User: The target is an Acinetobacter N-acetyltransferase.

Target sequence: MKEKSMEVQHYENDQRGAFIIPENGERLGELTYVWQGEDKFAIDHTWVSPAARGRGVARELLDAAVAYAREKQVKIIPVCSYVATMFQREKSFADVAV

Starting antibody Fv, numbered sequentially along each chain: VH: QVQLQESGPGLVAPSQSLSITCTVSGFSLTSYNVNWVRQPPGKGLEWLGMINAKGNTYYNSALKSRLSISKDNSKSQVFLKMNSLHTDDTARYYCARFNTVAIDYWGQGTTVTVSS VL: DIVLTQSPASLSASVGETVTITCRASGNIHINLAWYQQKQGKSPQLLVYYAFMLADGVPSRFSGSGSGTQYSLKINSLQPDDFGSYYCQHTNYPSTFGGGTKLEIK

Modelled complex:
Amino acid sequence: MKEKSMEVQHYENDQRGAFIIPENGERLGELTYVWQGEDKFAIDHTWVSPAARGRGVARELLDAAVAYAREKQVKIIPVCSYVATMFQREKSFADVAV
Amino acid sequence: QVQLQESGPGLVAPSQSLSITCTVSGFSLTSYNVNWVRQPPGKGLEWLGMINAKGNTYYNSALKSRLSISKDNSKSQVFLKMNSLHTDDTARYYCARFNTVAIDYWGQGTTVTVSS
Amino acid sequence: DIVLTQSPASLSASVGETVTITCRASGNIHINLAWYQQKQGKSPQLLVYYAFMLADGVPSRFSGSGSGTQYSLKINSLQPDDFGSYYCQHTNYPSTFGGGTKLEIK
């Protein structure tokens, strides 16, 4: 059986933004960032609801943020510990890592 | 069309219990959280608690021992019960829908007066 | 529970002025903050969510900002319809409201 991708919602103004994964009116997880000039943003918070642990929510949020950075041709400053750890572990993020 | 409407007793004696019903339409209680908020006359908003789509509840820590929130999904109703009332519990009571980021719809509220 | 401290508690201003209302949290709330407007005798209405996102239909002269423990709502070029009370809310559970700010016409 094929796994269904989680739907990620994206909110942003010219200074900061957030990605969230909703389910039935609740947030399963969220990732927030702050623009640092025009060429990079700092991910300063990644959170997953305890009820959603083990469902890959943090990874879906990171993948969405990385896809966005690639589309915008910008870099990511990994301020939050989850993103910092993932950037150290996986070479595939090297193109967006600061 | 999203609507929430509160129905409560109006006047309640001290030491008794308060029961308020929130009837919702235009959305399913299996898809949205409902929050309860009160406002004493001339004062600010106070969050009381919520019931989520799956039926789990969270409460204001200061009031937790006196509060109970429940719902009936099939009747589109959410219930607030508060025990051991005193005159400080006089307020307008609101139910309100949470849309994952904020409260996006409020009921009109119902006034409850706690007095002899 | 997170405590939100709003200031000022009340404010008098004239039409056309710019005002700023602040909300300080007792701990980091990571932009999980909403602002509501309540006109006399009415239910509250959402103005801002995620600290910086305007709700649908809210005029662009409103703006929200902040991060961590300090947040602000700014209203440029006050209009007569803007007078009323304003509340911040920490939107994670358990939730809390600030004490409110009453904005009155001078």

Advisor: Every structure and binding outcome here is a computational prediction, with no assay behind it.

User: Is combining heavy-chain S31R with light-chain N32L and F52D likely to hurt the interaction?

Advisor: Yes, it likely hurts, so the starting design remains the reference for comparison. There, light-chain N32 hydrogen-bonds to target R27 and E30, light-chain F52 lies against target E12, N13, R16 and G17, and heavy-chain S31 grazes target N24 and G25. The mutant cannot be placed reliably, so its contacts are unknown. Leucine cannot make those side-chain hydrogen bonds and aspartate lacks a ring's broad surface, but no single change can be blamed.

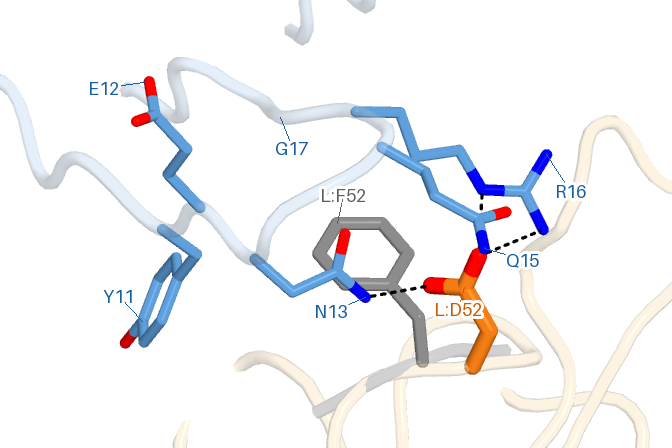
Light-chain F52D near target E12, N13, R16 and G17, with the old side chain gray, the new one orange and target residues blue. The close-ups each come from a single predicted structure, whose polar contacts are dashed; the text follows the consensus of the predictions, so the two can differ.

User: Does heavy-chain N99D reduce affinity for the target?

Advisor: No, predicted affinity rises sharply, and this mutant becomes the reference. In the heavy chain's third binding loop, N99 has no stable target contact, and D99 only brushes target G25. Heavy-chain N33 gains a hydrogen bond to target E26, while heavy-chain T100 stops packing against target G25. The effect may be indirect, through loop positioning, but these contacts do not explain its size.

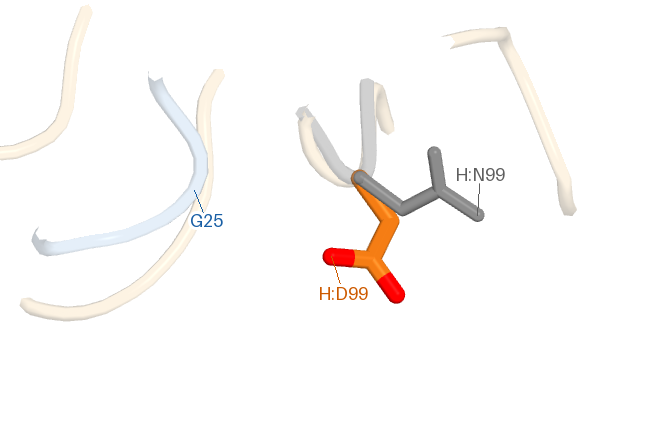
Heavy-chain N99D beside target G25.

User: How does light-chain N32H alter the interaction?

Advisor: It leaves the predicted interaction about the same, and the reference stands. Asparagine hydrogen-bonds to target R27 and E30, whereas histidine keeps the E30 bond and rests against both. Light-chain F52 also gains a backbone-mediated hydrogen bond with target N13. Packing by the polar ring may offset the lost bond.

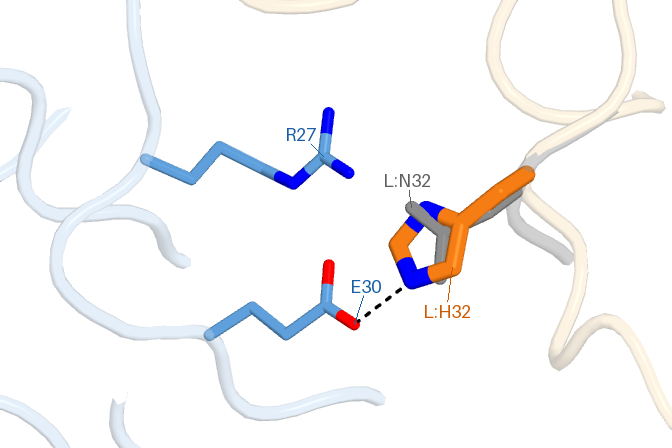
Light-chain N32H with target R27 and E30.

User: Is the mutant with heavy-chain V101W and light-chain H30T a weaker or stronger partner?

Advisor: Much weaker, the prediction says, so neither change is kept. Heavy-chain V101 skims target I20 and R27, while tryptophan reaches target Y11, as does light-chain Y50. Light-chain T30 still touches target H45 but exchanges histidine's hydrogen bond there for one to target E30. Heavy-chain N33 loses its hold on target E26, and heavy-chain T100 loses its backbone bond to target G25. The bulky tryptophan may displace the heavy-chain loops, though its effect is not isolated.

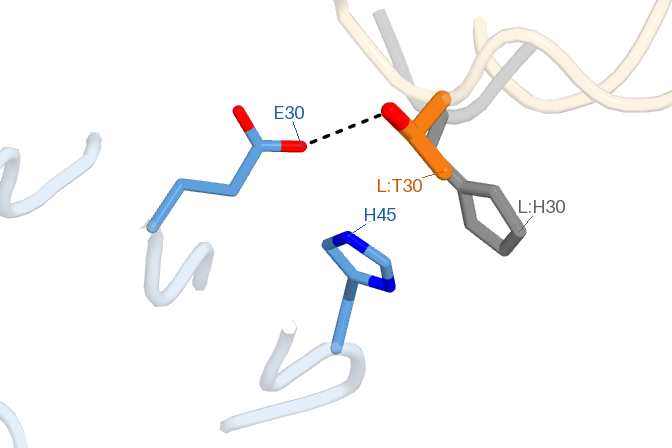
Light-chain H30T with target E30 and H45.

User: Are heavy-chain N33V and V101L together likely to hurt binding?

Advisor: No, they should help greatly, and both enter the new reference. Valine gives up asparagine's hydrogen bond to target E26 but still packs against it. Leucine extends beyond V101's glancing contacts to meet target Y11 and R27. Heavy-chain T100 also settles against target R27, while light-chain M53 leaves target E12. Even charged residues have hydrocarbon stems that suit nonpolar partners, so improved packing is plausible, but the credit belongs to the pair.

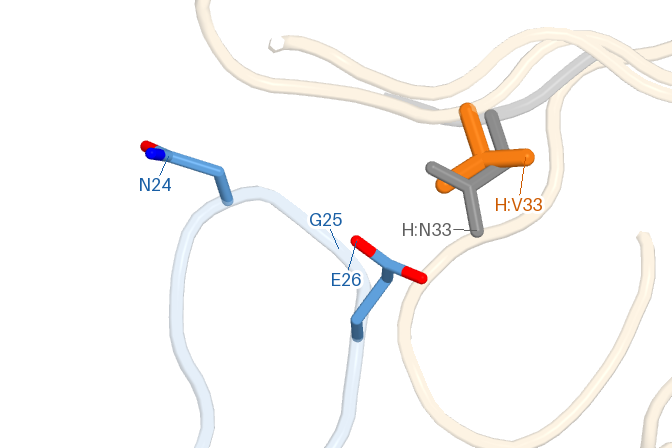
Heavy-chain N33V beside target N24, G25 and E26.

User: Do heavy-chain N52D and light-chain F52W lower affinity?

Advisor: Yes, modelled affinity falls, and both are dropped. Heavy-chain N52 hydrogen-bonds to target E26; aspartate stays close but loses that bond and sets one negative charge beside another. Light-chain W52 retains target N13, R16 and G17 but loses E12. Heavy-chain T100's packing on target R27 and light-chain G66's backbone bond to target R16 also disappear. Repulsion is a reasonable suspect, although the larger ring may contribute.

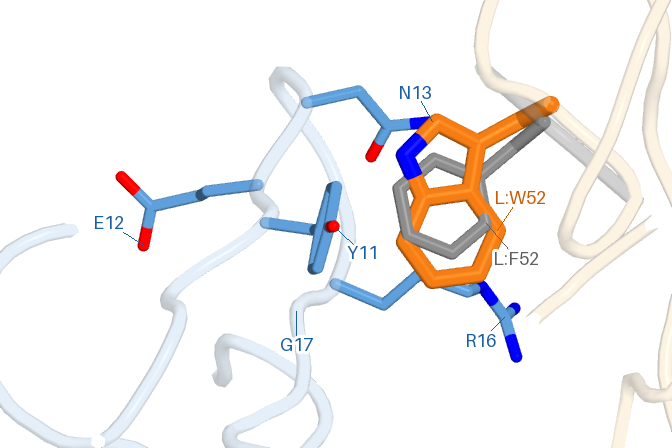
Light-chain F52W among target Y11, E12, N13, R16 and G17.

User: What do heavy-chain S31N and light-chain M53E do to the interaction?

Advisor: The computed interaction is essentially unaltered, so the reference stays. Heavy-chain N31 keeps serine's backbone bond to target G25 and adds a hydrogen bond to target N24. Light-chain E53 lies against target Y11 as methionine does, and light-chain Y50 joins it. Target R16 switches its hydrogen bond from light-chain G66 to S67, and heavy-chain T100 stops packing on target R27. Gains and losses may cancel.

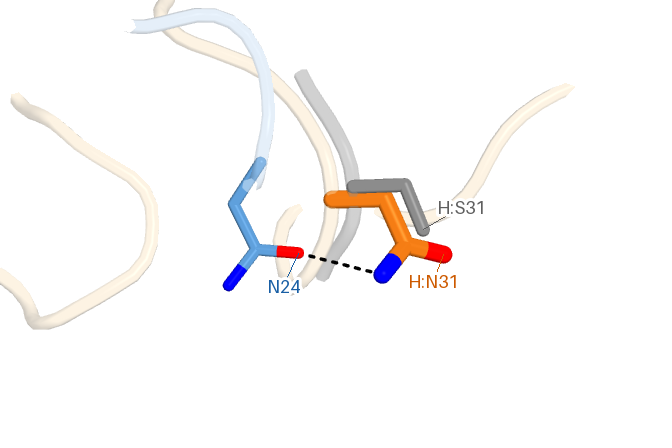
Heavy-chain S31N near target N24.

User: Do heavy-chain T30S and light-chain Y49L make a weaker or stronger partner?

Advisor: Neither, by prediction, and they are not retained. Threonine and serine both make only glancing contact with target N24. Light-chain Y49, a framework residue, packs against target Y11, and leucine loses that contact. This aromatic pairing seems dispensable here, perhaps because light-chain M53 and heavy-chain L101 also touch target Y11.

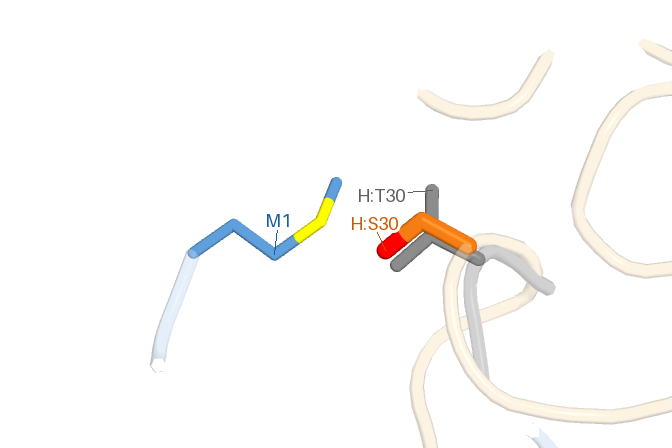
Heavy-chain T30S, with target M1 drawn.

User: Would heavy-chain A53E plus F98W be likely to harm the interaction?

Advisor: Yes, harm is predicted, and the reference is unchanged. Heavy-chain A53 rests on target N24; glutamate touches both N24 and G25 and hydrogen-bonds with their backbone. Heavy-chain W98 grazes target G25, like phenylalanine, and also R27.

Around them, heavy-chain M50 reaches target E26 and heavy-chain K54 reaches target N24, but heavy-chain V33 shifts from target E26 to G25. Heavy-chain S31 and T100 both lose their backbone bonds to target G25. The larger side chains may unseat this target loop, at a cost the new contacts cannot repay.

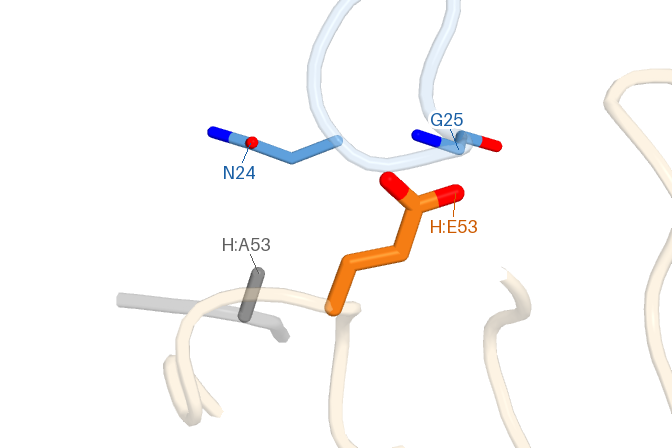
Heavy-chain A53E with target N24 and G25.

User: Does light-chain M53E alone reduce affinity?

Advisor: No, predicted affinity holds steady, and the reference keeps methionine. Either side chain packs against target Y11, glutamate presumably through its hydrocarbon stem. Light-chain Y50 gains target Y11 and heavy-chain T100 gains target P22. Target R16 leaves light-chain F52 and G66 and bonds to light-chain S67. Position 53 apparently tolerates a negative charge without profiting from it.

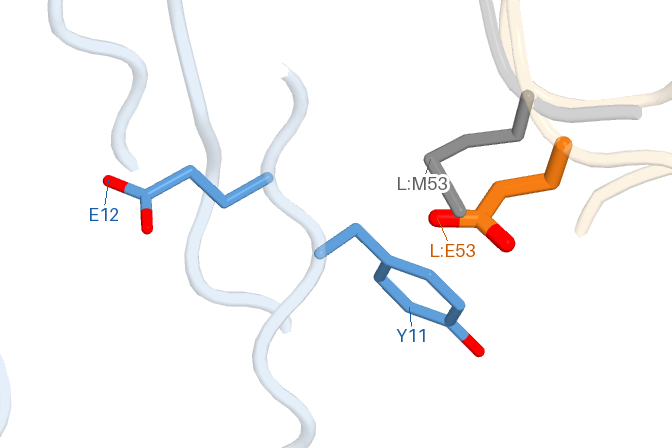
Light-chain M53E near target Y11 and E12.

User: How does light-chain H30G affect the interaction?

Advisor: The modelled interaction is diminished, so histidine stays. In the light chain's first binding loop, H30 packs against target H45, while glycine, with no side chain, makes no lasting contact. The missing packing may contribute, and glycine's flexibility could also loosen the loop that carries light-chain I31 and N32.

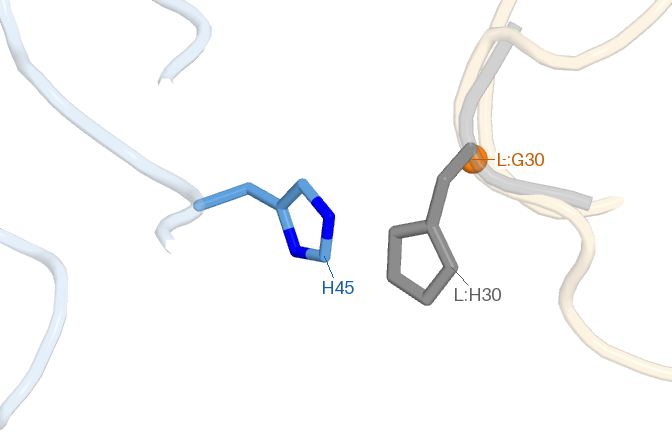
Light-chain H30G near target H45.

User: Is the light-chain H30T and N32R mutant a weaker or stronger binder?

Advisor: Apparently neither in the predictions, so the reference holds. Threonine loses histidine's contact with target H45. Arginine replaces asparagine's hydrogen bonds with a salt bridge to target E30, but also packs against the like-charged target R27. Heavy-chain T100 gains target P22 and loses a backbone-mediated bond with target R27. The salt bridge may compensate for these costs, or the H45 contact may matter less than avoiding glycine.

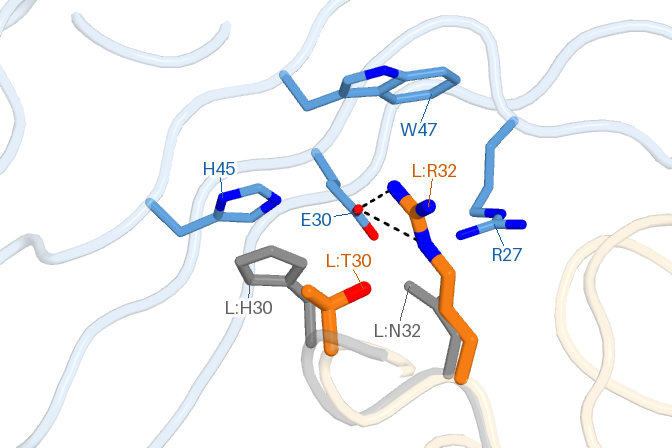
Light-chain N32R and H30T with target R27, E30, H45 and W47.

User: Are light-chain H30W and Y50W likely to hurt binding?

Advisor: Yes, they are expected to weaken it, and neither is adopted. W30 packs against target H45 as histidine does. Light-chain Y50 covers target A18 and I20 and hydrogen-bonds to target E30; tryptophan loses that bond while spreading onto target R27 and E30. Crowding or the lost bond could be responsible, but the two changes cannot be separated.

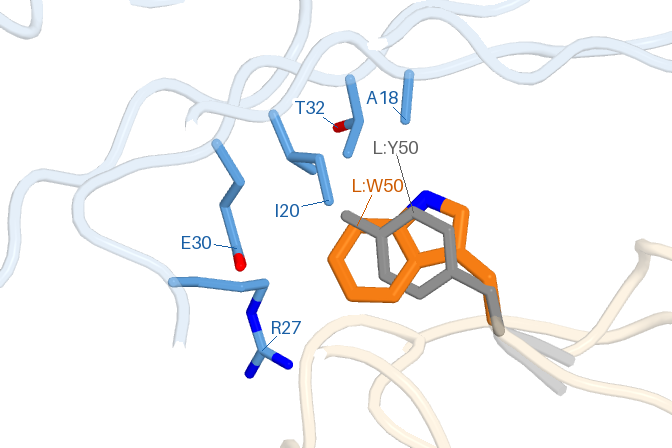
Light-chain Y50W among target A18, I20, R27, E30 and T32.

User: Does heavy-chain Y32A cost any affinity?

Advisor: No, computed affinity is about level, and the reference remains. Tyrosine only skirts target N24 and G25, and alanine still brushes N24. Heavy-chain V33 gains packing on target G25, while heavy-chain S31 loses its backbone bond there. The ring seems to contribute little to the interface.

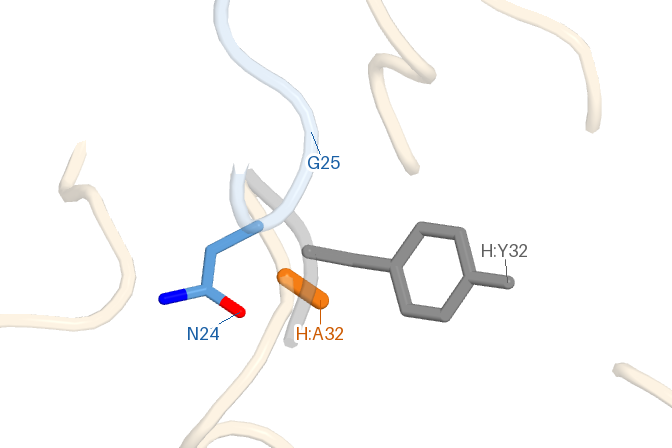
Heavy-chain Y32A near target N24 and G25.

User: How does heavy-chain S31N alone alter the interaction?

Advisor: It makes no clear predicted difference and is not carried forward. Asparagine adds a hydrogen bond to target N24 and preserves serine's backbone bond to target G25. A new hydrogen bond can yield little when it merely replaces bonds to water, which may be the case here.

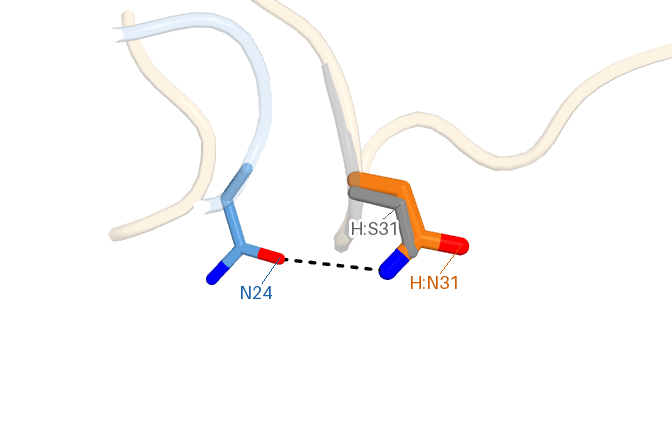
Heavy-chain S31N beside target N24.

User: Do heavy-chain S31F and T100S with light-chain I31Q give a weaker or stronger partner?

Advisor: Neither, as modelled, so the reference stays. Heavy-chain F31 and S100 preserve their predecessors' backbone-mediated bonds, both to target G25 and, for S100, to target R27. Position 100's packing moves from target R27 to E26, and light-chain position 31 moves from target T32 to R16.

Heavy-chain V33 gains target G25, and light-chain N32 packs against target R27. Light-chain Y50 loses its bond to target E30, and target R16 again swaps light-chain G66 for S67. Bonds between backbones can survive very different side chains, which may explain some of this tolerance.

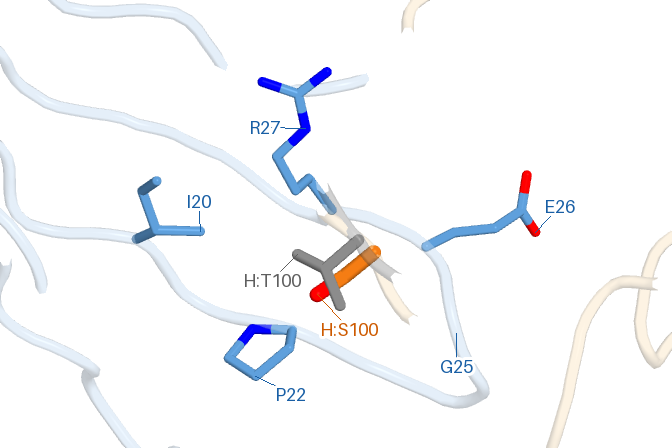
Heavy-chain T100S with target I20, P22, G25, E26 and R27.

User: Are heavy-chain N56D and L101S with light-chain N32H likely to hurt the interaction?

Advisor: No, they should help, and this mutant becomes the reference. Heavy-chain position 56 has no stable target contact before or after, and S101 gives up leucine's packing on target Y11 and R27. Light-chain H32 again trades the hydrogen bond to target R27 for packing on R27 and E30, keeping the E30 bond. Light-chain Y50 gains target Y11 but loses target A18 and its bond to target E30, while light-chain M53 regains target E12.

The contacts do not clearly explain the gain. N32H alone is neutral on an earlier reference, and neither heavy-chain change is isolated.

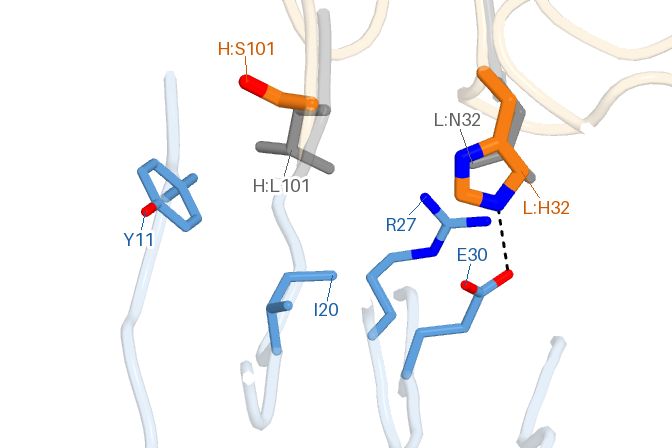
Light-chain N32H and heavy-chain L101S with target Y11, I20, R27 and E30.

User: Which design is best overall?

Advisor: That last mutant, which is predicted to bind far better than the start and has a confidently modelled interface. It carries heavy-chain N33V, N56D, N99D and V101S, plus light-chain N32H.

Final sequence: VH: QVQLQESGPGLVAPSQSLSITCTVSGFSLTSYVVNWVRQPPGKGLEWLGMINAKGDTYYNSALKSRLSISKDNSKSQVFLKMNSLHTDDTARYYCARFDTSAIDYWGQGTTVTVSS VL: DIVLTQSPASLSASVGETVTITCRASGNIHIHLAWYQQKQGKSPQLLVYYAFMLADGVPSRFSGSGSGTQYSLKINSLQPDDFGSYYCQHTNYPSTFGGGTKLEIK

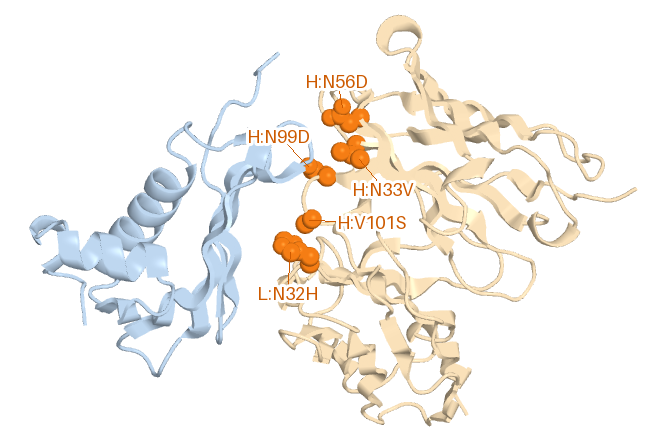
The final complex, with the target pale blue, the binder pale orange and side chains that differ from the start as orange spheres.

User: What does this target want from a binder?

Advisor: The predictions favor a heavy chain fitted closely around target N24 through R27. Heavy-chain S31 and T100 bond to the G25 backbone, small A53 rests on N24, and nonpolar V33 and neutral, hydrogen-bonding N52 meet E26. Aspartate at heavy-chain 99 gives the only large gain traceable to one change, despite little direct contact. Heavy-chain 101 need not touch the target.

On the light chain, they favor aromatic Y50 over target Y11 and I20, and F52 across target E12, N13, R16 and G17. Light-chain position 32 suits a polar side chain that can bond to target E30, while light-chain N92 bonds to target R27, H30 meets target H45, and M53 packs on target Y11 and E12.

They disfavor glycine at light-chain 30. With less certainty, since these changes come in combinations, they also disfavor aspartate at position 52 of either chain, glutamate at heavy-chain 53 and leucine at light-chain 32. Every mutant that introduces tryptophan is predicted to bind more weakly, so preserving the fit looks safer than adding bulk.